A protein surface that mixes charged and nonpolar side chains poses an awkward problem of recognition: a partner must cover the greasy groups without stripping water from charges it cannot compensate. The site considered here, formed by helices and loops of the BH3-interacting domain death agonist from Bathyergidae, was such a surface, and the binder was a nanobody. All structures were generated by computation, and the effects on binding were predicted from those models, not measured.

Target sequence: MDNPEKERITQLLLLSFIESFTNHSFHKELETVAKILDLQGSEEDGEYLMELNGAGQPSVTRSTVVKLGIVLAHRGENMESRIDLSHVSKVHEILTNPSLSEDDRMRCLVATLEQIMPYFPEHEKNERNMLILSMQMAKKSAQHMPNLLFEIVEVFGKLIQKLCPCLTDLINSEMH

Starting nanobody sequence: EVQLVESGGGLVQAGGSLRLSCVASGIIIGTSYMAWYRQPPGNERDWVATILLTFTSYADSVKGRFTVSRDNAKNTLYLQMNSLEPEDTATYYCWDIIRDIWGQGTLVTVSS

Modelled complex:
Amino acid sequence: MDNPEKERITQLLLLSFIESFTNHSFHKELETVAKILDLQGSEEDGEYLMELNGAGQPSVTRSTVVKLGIVLAHRGENMESRIDLSHVSKVHEILTNPSLSEDDRMRCLVATLEQIMPYFPEHEKNERNMLILSMQMAKKSAQHMPNLLFEIVEVFGKLIQKLCPCLTDLINSEMH
Amino acid sequence: EVQLVESGGGLVQAGGSLRLSCVASGIIIGTSYMAWYRQPPGNERDWVATILLTFTSYADSVKGRFTVSRDNAKNTLYLQMNSLEPEDTATYYCWDIIRDIWGQGTLVTVSS
């Protein structure tokens, strides 16, 4: 489960999601965070990020991850109204509170997401919608707190890796 | 110290049932985000099920056959496995998602 390449893929996915559809004043922050996390790259063929299966085929490409981020952002637009400023304020407190351990931050973020999930129809209470909600929470937080974009990408990236076993299947689905 | 200990694995015929247990110490199962994973022989770990506080979700391959539940009094997570198939043969692990703590696993073998 500890996989640096999965971390990079998740961070790229999240950054692509956050960048999508946004008329935002924080494009410099997005560029800076991508540079710091070494997520800038070419769209050229042959740039592979990870092998999806043990046999090494098919491989994950940067363009596939970016495309998936855009697709998920489209799906997440309906969730934006469920995230209000009280949730963003909780994210701010979680990210800036020096007394919290990493595990405490993760637990508090999941608790915040779980306050929203009960209002979804029962058939929509699944890990894929938890993924999209997590990313939409990160996006709305970044829009209100662009100076914390690095921390948002880092913490939500780790959360997504832990909560969303569907990520590999989603990447495969988008490739086909 | 946090520990997760799986038990209840064994040999079962196809079509049979088993209930796996994951006994926790050092954490409270009732407020923890937990998952079941399995590792078929010679393969990577596959996701089986996740149980959060407000919902439970399952891999497509086990939906309708497997059920995750908690017993807070015994601080135990369960995986009820029904209608077992040879493809369900694996070592089964419980996982504390946030703390990133795995149990040692329990082997399930499903014979045809």
């Amino acid at each position: 489960m500890d996989n640096p390449e999965k971390e990079r893929i998740t961070q790229l996915l999240l950054l692509s999601f956050i960048e999508s559809f946004t008329n935002h004043s924080f494009h410099k922050e997005l560029e800076t965070v991508a540079k710091i996390l070494d997520l800038q790259g070419s769209e050229e063929d042959g740039e592979y990020l990870m092998e999806l299966n043990g046999a090494g085929q098919p491989s994950v490409t940067r363009s596939t991850v970016v495309k998936l981020g855009i697709v998920l952002a489209h799906r997440g637009e309906n969730m934006e109204s469920r995230i209000d400023l009280s949730h963003v304020s909780k994210v701010h407190e979680i990210l800036t509170n020096p007394s919290l351990s990493e595990d405490d931050r993760m637990r508090c973020l999941v608790a915040t997401l779980e306050q929203i999930m009960p209002y979804f129809p029962e058939h929509e209470k699944n890990e894929r919608n938890m993924l999209i909600l997590s990313m939409q929470m990160a996006k709305k937080s970044a829009q209100h707190m662009p100076n914390l974009l690095f921390e948002i990408v880092e913490v939500f990236g780790k959360l997504i890796q832990k909560l969303c076993p569907c990520l590999t299947d989603l990447i495969n689905s988008e490739m086909h | 110290e946090v520990q997760l200990v799986e038990s209840g694995g064994g040999l079962v015929q196809a079509g049979g049932s088993l209930r796996l247990s994951c006994v926790a110490s050092g954490i409270i199962i009732g407020t923890s985000y937990m998952a079941w994973y399995r590792q078929p022989p010679g393969n990577e770990r596959d996701w089986v099920a996740t149980i959060l506080l407000t919902f439970t979700s399952y891999a497509d391959s086990v939906k309708g056959r497997f059920t995750v539940s908690r017993d807070n009094a015994k601080n135990t997570l369960y995986l009820q496995m029904n209608s077992l198939e040879p493809e369900d043969t694996a070592t089964y692990y419980c996982w504390d998602i946030i703390r990133d703590i795995w149990g040692q696993g329990t082997l399930v073998t499903v014979s045809s």

Residues are numbered sequentially along each chain, not by an antibody convention. In the starting model, the nanobody's second binding loop (CDR2) lay against target residues Glu114, Met117, Lys125, Glu127 and Met130. CDR1 met the target's Arg107 and Val110, CDR3 its Asp103, Met106 and Lys162, and the framework its Glu127 and Pro165. Each round made one substitution in the parent sequence, meaning the best design up to that point.

Round 1 made F55W in CDR2, where the phenylalanine had rested against target residues Met117, Lys125 and Met130. Predicted affinity increased, and the variant became the parent sequence. The tryptophan kept those contacts and extended to the target's Phe120, Asn126 and Asn129. Its larger ring system probably filled more of the space between the methionines and the adjoining loop.

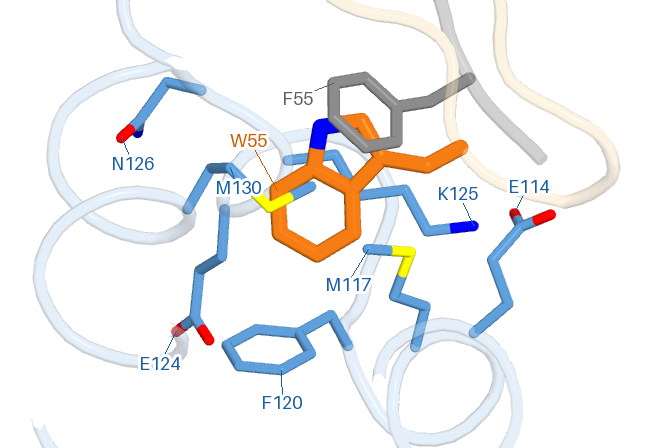
F55W, with the old side chain in gray, the new one in orange and target residues, including Met117, Phe120, Lys125 and Met130, in blue. The close-ups each come from a single predicted structure, whose polar contacts are dashed; the text goes by what most predictions agree on, which may be fewer bonds.

Round 2 introduced T56W at the next binder position, whose threonine only grazed target Lys125. The result was a decrease in predicted affinity, so the threonine stayed. The tryptophan was just as marginal a partner for Lys125, although framework Tyr37 gained a contact with target Pro165. The contacts did not explain the loss; a bulky ring with little to bury against may have suited the local backbone poorly.

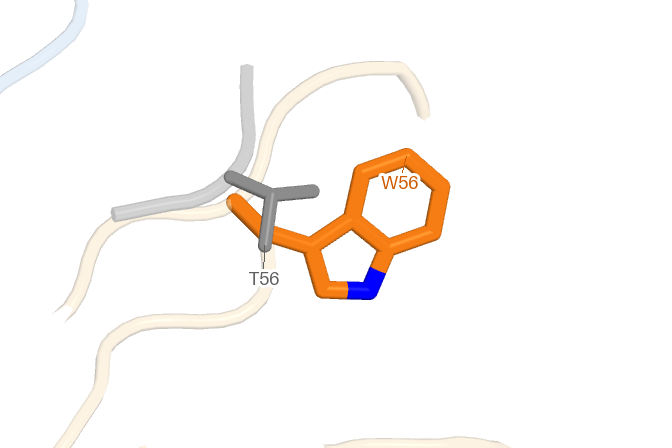
T56W, with no target residue near enough to be drawn.

In round 3, Y33E replaced a CDR1 tyrosine that lay against target Arg107 and Val110. Predicted affinity decreased sharply, and the substitution was discarded. The complex could no longer be modelled with confidence. A glutamate might in principle have paired with the arginine, but the loss of the aromatic ring probably mattered more, and the target's nearby Glu114 may have repelled the new charge.

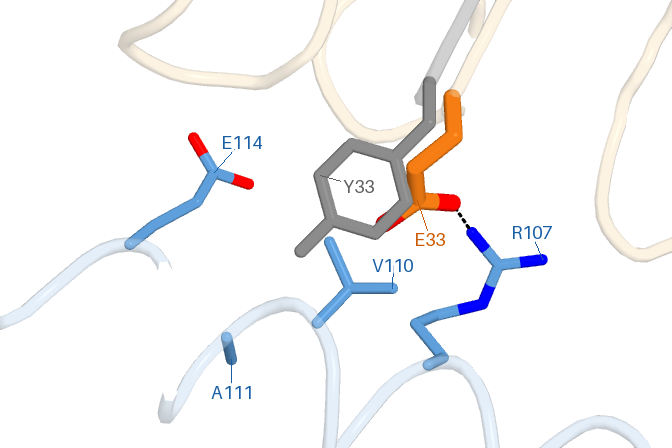
Y33E beside target residues Arg107, Val110, Ala111 and Glu114.

Round 4 tested L52I in CDR2, where the leucine was in contact with target Met117. A large decrease in predicted affinity followed, and the leucine was retained. No reliable binding arrangement emerged, so the cause could only be inferred. The two side chains are isomers, but isoleucine branches closer to the backbone, which suggested that this position depended on shape as well as nonpolar character.

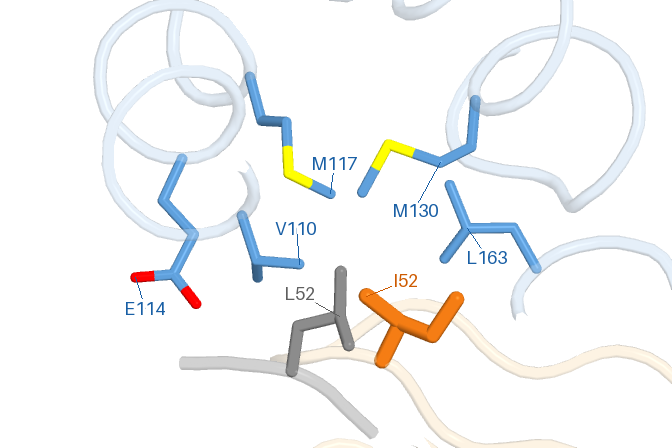
L52I among target residues Val110, Glu114, Met117, Met130 and Leu163.

The substitution in round 5 was T54Y. This CDR2 threonine had formed backbone hydrogen bonds with target Glu114 and Lys125, and its side chain also bonded to Glu114. Predicted affinity fell steeply, leaving the parent sequence unchanged. The tyrosine lay against target Glu114 and Pro118 and kept the backbone bond to Glu114, but the other hydrogen bonds disappeared. Added packing apparently could not replace a short hydroxyl group placed beside the carboxylate.

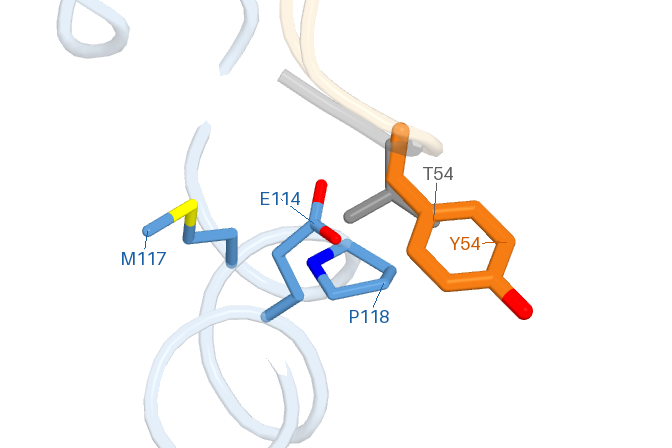
T54Y with target residues Glu114, Met117 and Pro118.

Round 6 made R99T in CDR3, where the binder's arginine had sat close to the target's Arg107. This increased predicted affinity and was carried forward. The threonine itself only brushed target Asp103, but binder Ile98 now reached Arg107 and binder Trp47 reached target Cys166. Relief of the repulsion between positive charges probably allowed the loop to settle against the helix.

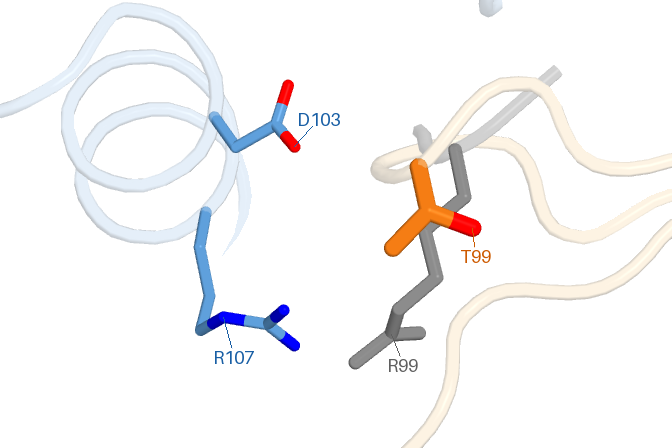
R99T near target residues Asp103 and Arg107.

Round 7 brought Y33N. In the current parent sequence, the tyrosine contacted target Arg107 and Val110 and also hydrogen-bonded to target Glu114. Predicted affinity decreased greatly, and the tyrosine was kept. The asparagine made only glancing contact with Val110 and Glu114, while binder Leu53 lost its packing against Glu114. A neutral amide can form hydrogen bonds, but this one seemed too short to span the surface that the ring had covered.

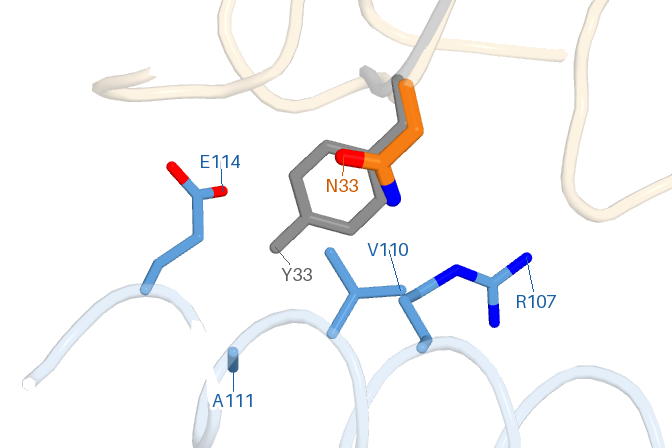
Y33N alongside target residues Arg107, Val110, Ala111 and Glu114.

In round 8, L53T altered a CDR2 leucine that both leaned on target Glu114 and made a backbone hydrogen bond to it. The variant showed decreased predicted affinity and was set aside. The threonine kept the backbone bond and added one from its side chain to Glu114. However, binder Thr54 lost its backbone bond to target Lys125, and binder Trp55 lost touch with target Phe120 and Asn129. The local gain appeared to come at the expense of the neighbouring residues' fit.

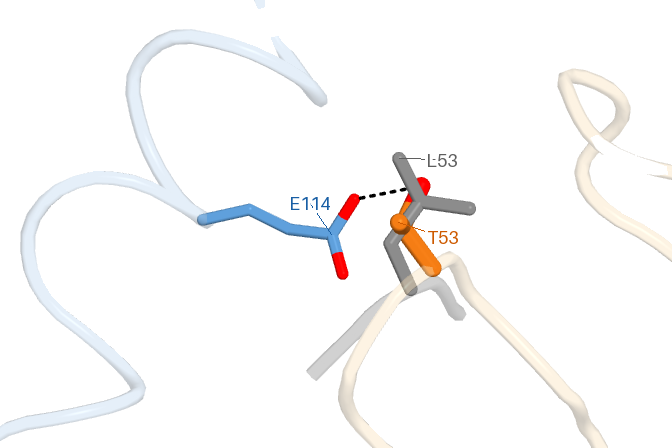
L53T next to target Glu114.

Round 9 applied T99Y to the CDR3 threonine that lay just within reach of target Asp103. Predicted affinity was essentially unchanged, and the parent sequence stood. The tyrosine made fuller contact with Asp103, while binder Trp95 lost its contact with target Lys162, and these effects may have cancelled. That a small and a large neutral residue performed alike suggested that the absence of positive charge counted for more here than size.

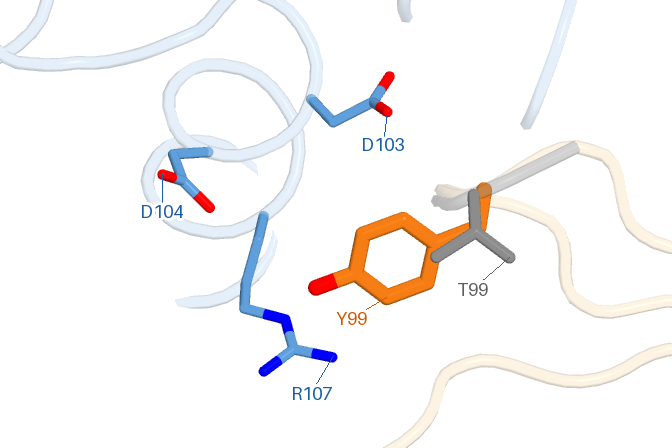
T99Y with target residues Asp103, Asp104 and Arg107.

Round 10 made I98F in CDR3, where the isoleucine nestled against target Asp103, Met106 and Arg107. There was a large drop in predicted affinity, and the substitution was not kept. The nanobody could not be placed on the target with any certainty. One plausible reading was that a rigid, wider ring did not fit where the compact aliphatic side chain had.

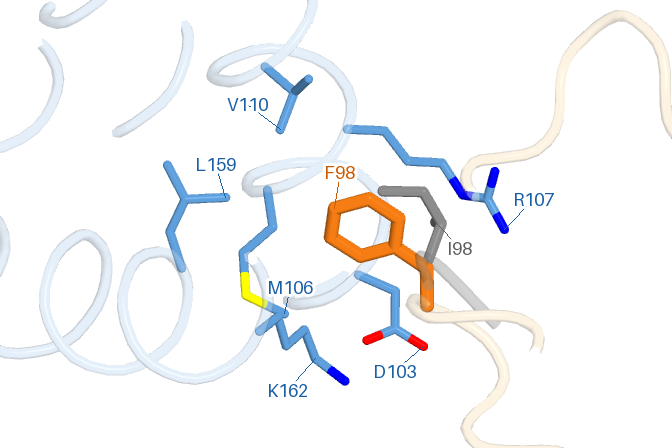
I98F amid target residues including Asp103, Met106, Arg107 and Lys162.

Round 11 restored the original CDR2 residue with W55F, removing a tryptophan that contacted target Met117, Phe120, Lys125, Asn126, Asn129 and Met130. Predicted affinity decreased markedly, so the tryptophan remained. The phenylalanine failed to reach Phe120 and Asn129. Binder Leu52 also shifted from Met117 to target Glu114, binder Thr54 lost its backbone bond to Lys125, and binder Trp47 parted from target Cys166. In agreement with round 1, the larger ring seemed to cover more surface, and it may also have held its neighbours in register.

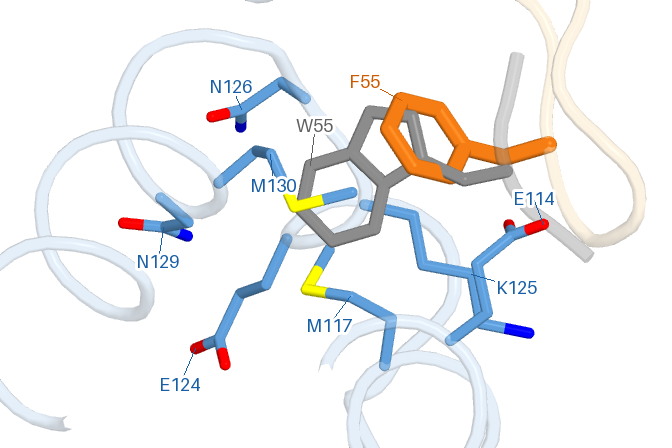
W55F with target residues including Met117, Lys125, Asn126, Asn129 and Met130.

In round 12, L52R replaced the CDR2 leucine, which by then touched target Met117 and Leu163. Predicted affinity dropped far below that of the parent sequence, which was retained. The arginine formed salt bridges with target Glu114 and Glu127 and lay against Glu114 and Met130. New contacts arose from binder Tyr33 and Trp55 to Glu114, and from binder Thr50 to Glu127. Against this, Tyr33 left target Arg107, binder Trp47 left target Cys166, and binder Leu53 lost its backbone bond to Glu114. The ion pairs probably did not repay the cost of burying a charge and losing the leucine's particular fit.

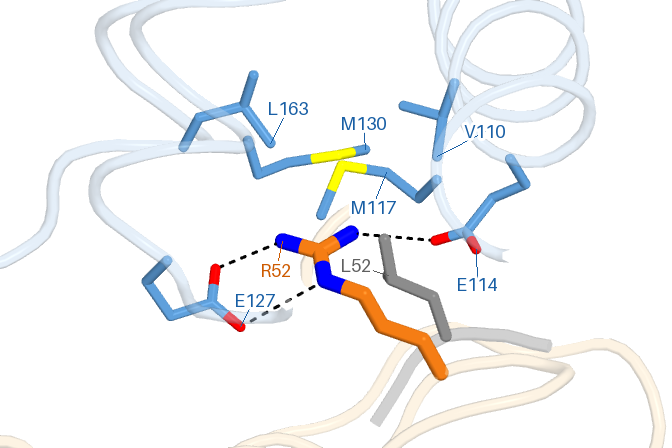
L52R among target residues including Glu114, Met117, Glu127, Met130 and Leu163.

Round 13 tested Y33L, again at the CDR1 tyrosine that covered target Arg107 and Val110 and hydrogen-bonded to target Glu114. The decrease in predicted affinity was large, and the variant was dropped. Modelling yielded no trustworthy complex. Since acidic, amide and aliphatic replacements had all fared badly, the position probably relied on the reach and flat face of tyrosine, perhaps together with its hydroxyl.

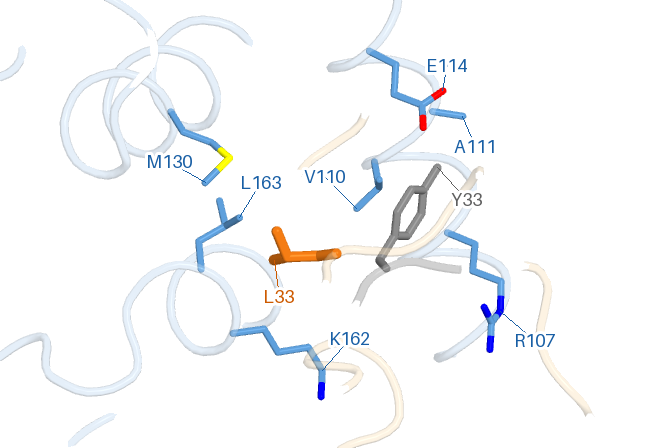
Y33L with target residues including Arg107, Val110, Ala111 and Glu114.

Round 14 introduced T56I at the CDR2 threonine that skimmed target Lys125. Predicted affinity increased, and the substitution entered the parent sequence. The isoleucine came into no closer engagement with Lys125, and the only new contact was elsewhere, between binder Ile97 and target Leu163. Direct contacts therefore offered little explanation. Isoleucine shares threonine's branching next to the backbone, which tryptophan lacks, and may have supported the local conformation.

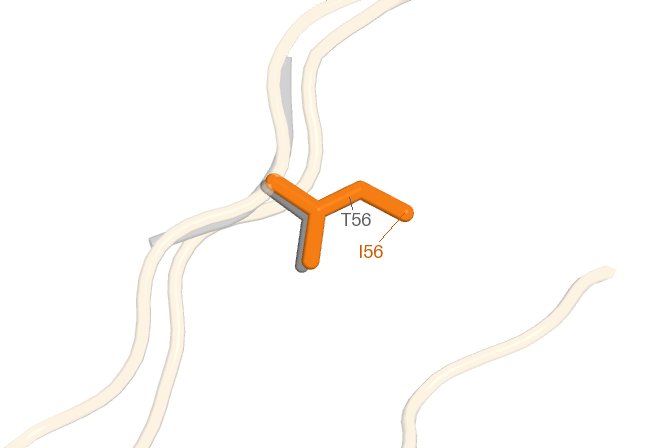
T56I, which has no target residue within drawing distance.

Round 15 made I97R in CDR3, where the isoleucine rested on target Lys162 and Leu163 and formed a backbone hydrogen bond with Lys162. Predicted affinity decreased steeply, and the isoleucine was kept. No dependable model of the bound state was obtained. The arginine likely sacrificed nonpolar packing while bringing a positive charge close to that of the lysine.

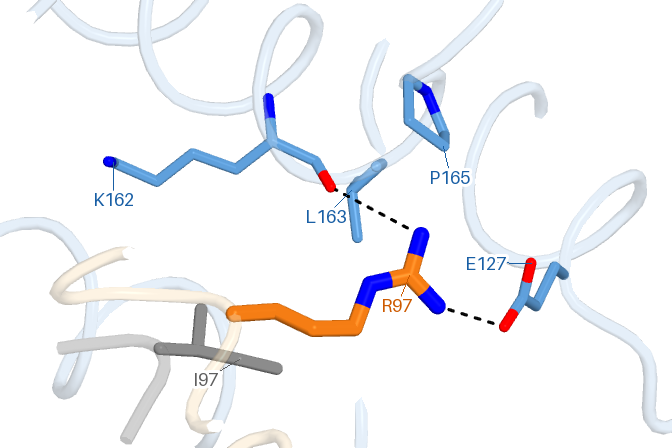
I97R near target residues Glu127, Lys162, Leu163 and Pro165.

The best design was the one from round 14, carrying F55W, T56I and R99T. Its predicted affinity was far higher than that of the starting nanobody, and its interface was modelled with confidence.

Final nanobody sequence: EVQLVESGGGLVQAGGSLRLSCVASGIIIGTSYMAWYRQPPGNERDWVATILLTWISYADSVKGRFTVSRDNAKNTLYLQMNSLEPEDTATYYCWDIITDIWGQGTLVTVSS

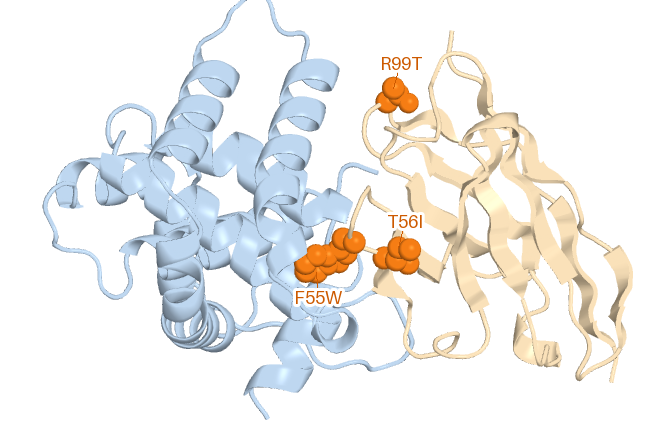
The whole final complex, with the target in pale blue, the binder in pale orange and the side chains that differ from the start as orange spheres.

Taken together, the predictions favored an interface carried by closely fitted side chains from all three loops. In CDR2, they favored a broad tryptophan at position 55 over the target's Met117, Phe120 and Met130, leucines at 52 and 53, and a small hydroxyl-bearing threonine at 54 to bond with target Glu114. CDR1 did best with tyrosine at 33 across target Arg107 and Val110. CDR3 did best with compact isoleucines, at 97 against target Lys162 and Leu163 and at 98 against target Asp103, Met106 and Arg107. At the binder's margins, isoleucine was preferred at 56 and a neutral residue at 99.

The predictions disfavored arginine at binder positions 52, 97 and 99, bulky aromatic rings at 54, 56 and 98, smaller side chains at 33 and 55, and even a change of branching at 52. New hydrogen bonds and salt bridges brought no predicted benefit when they came with the loss of existing packing and backbone bonds.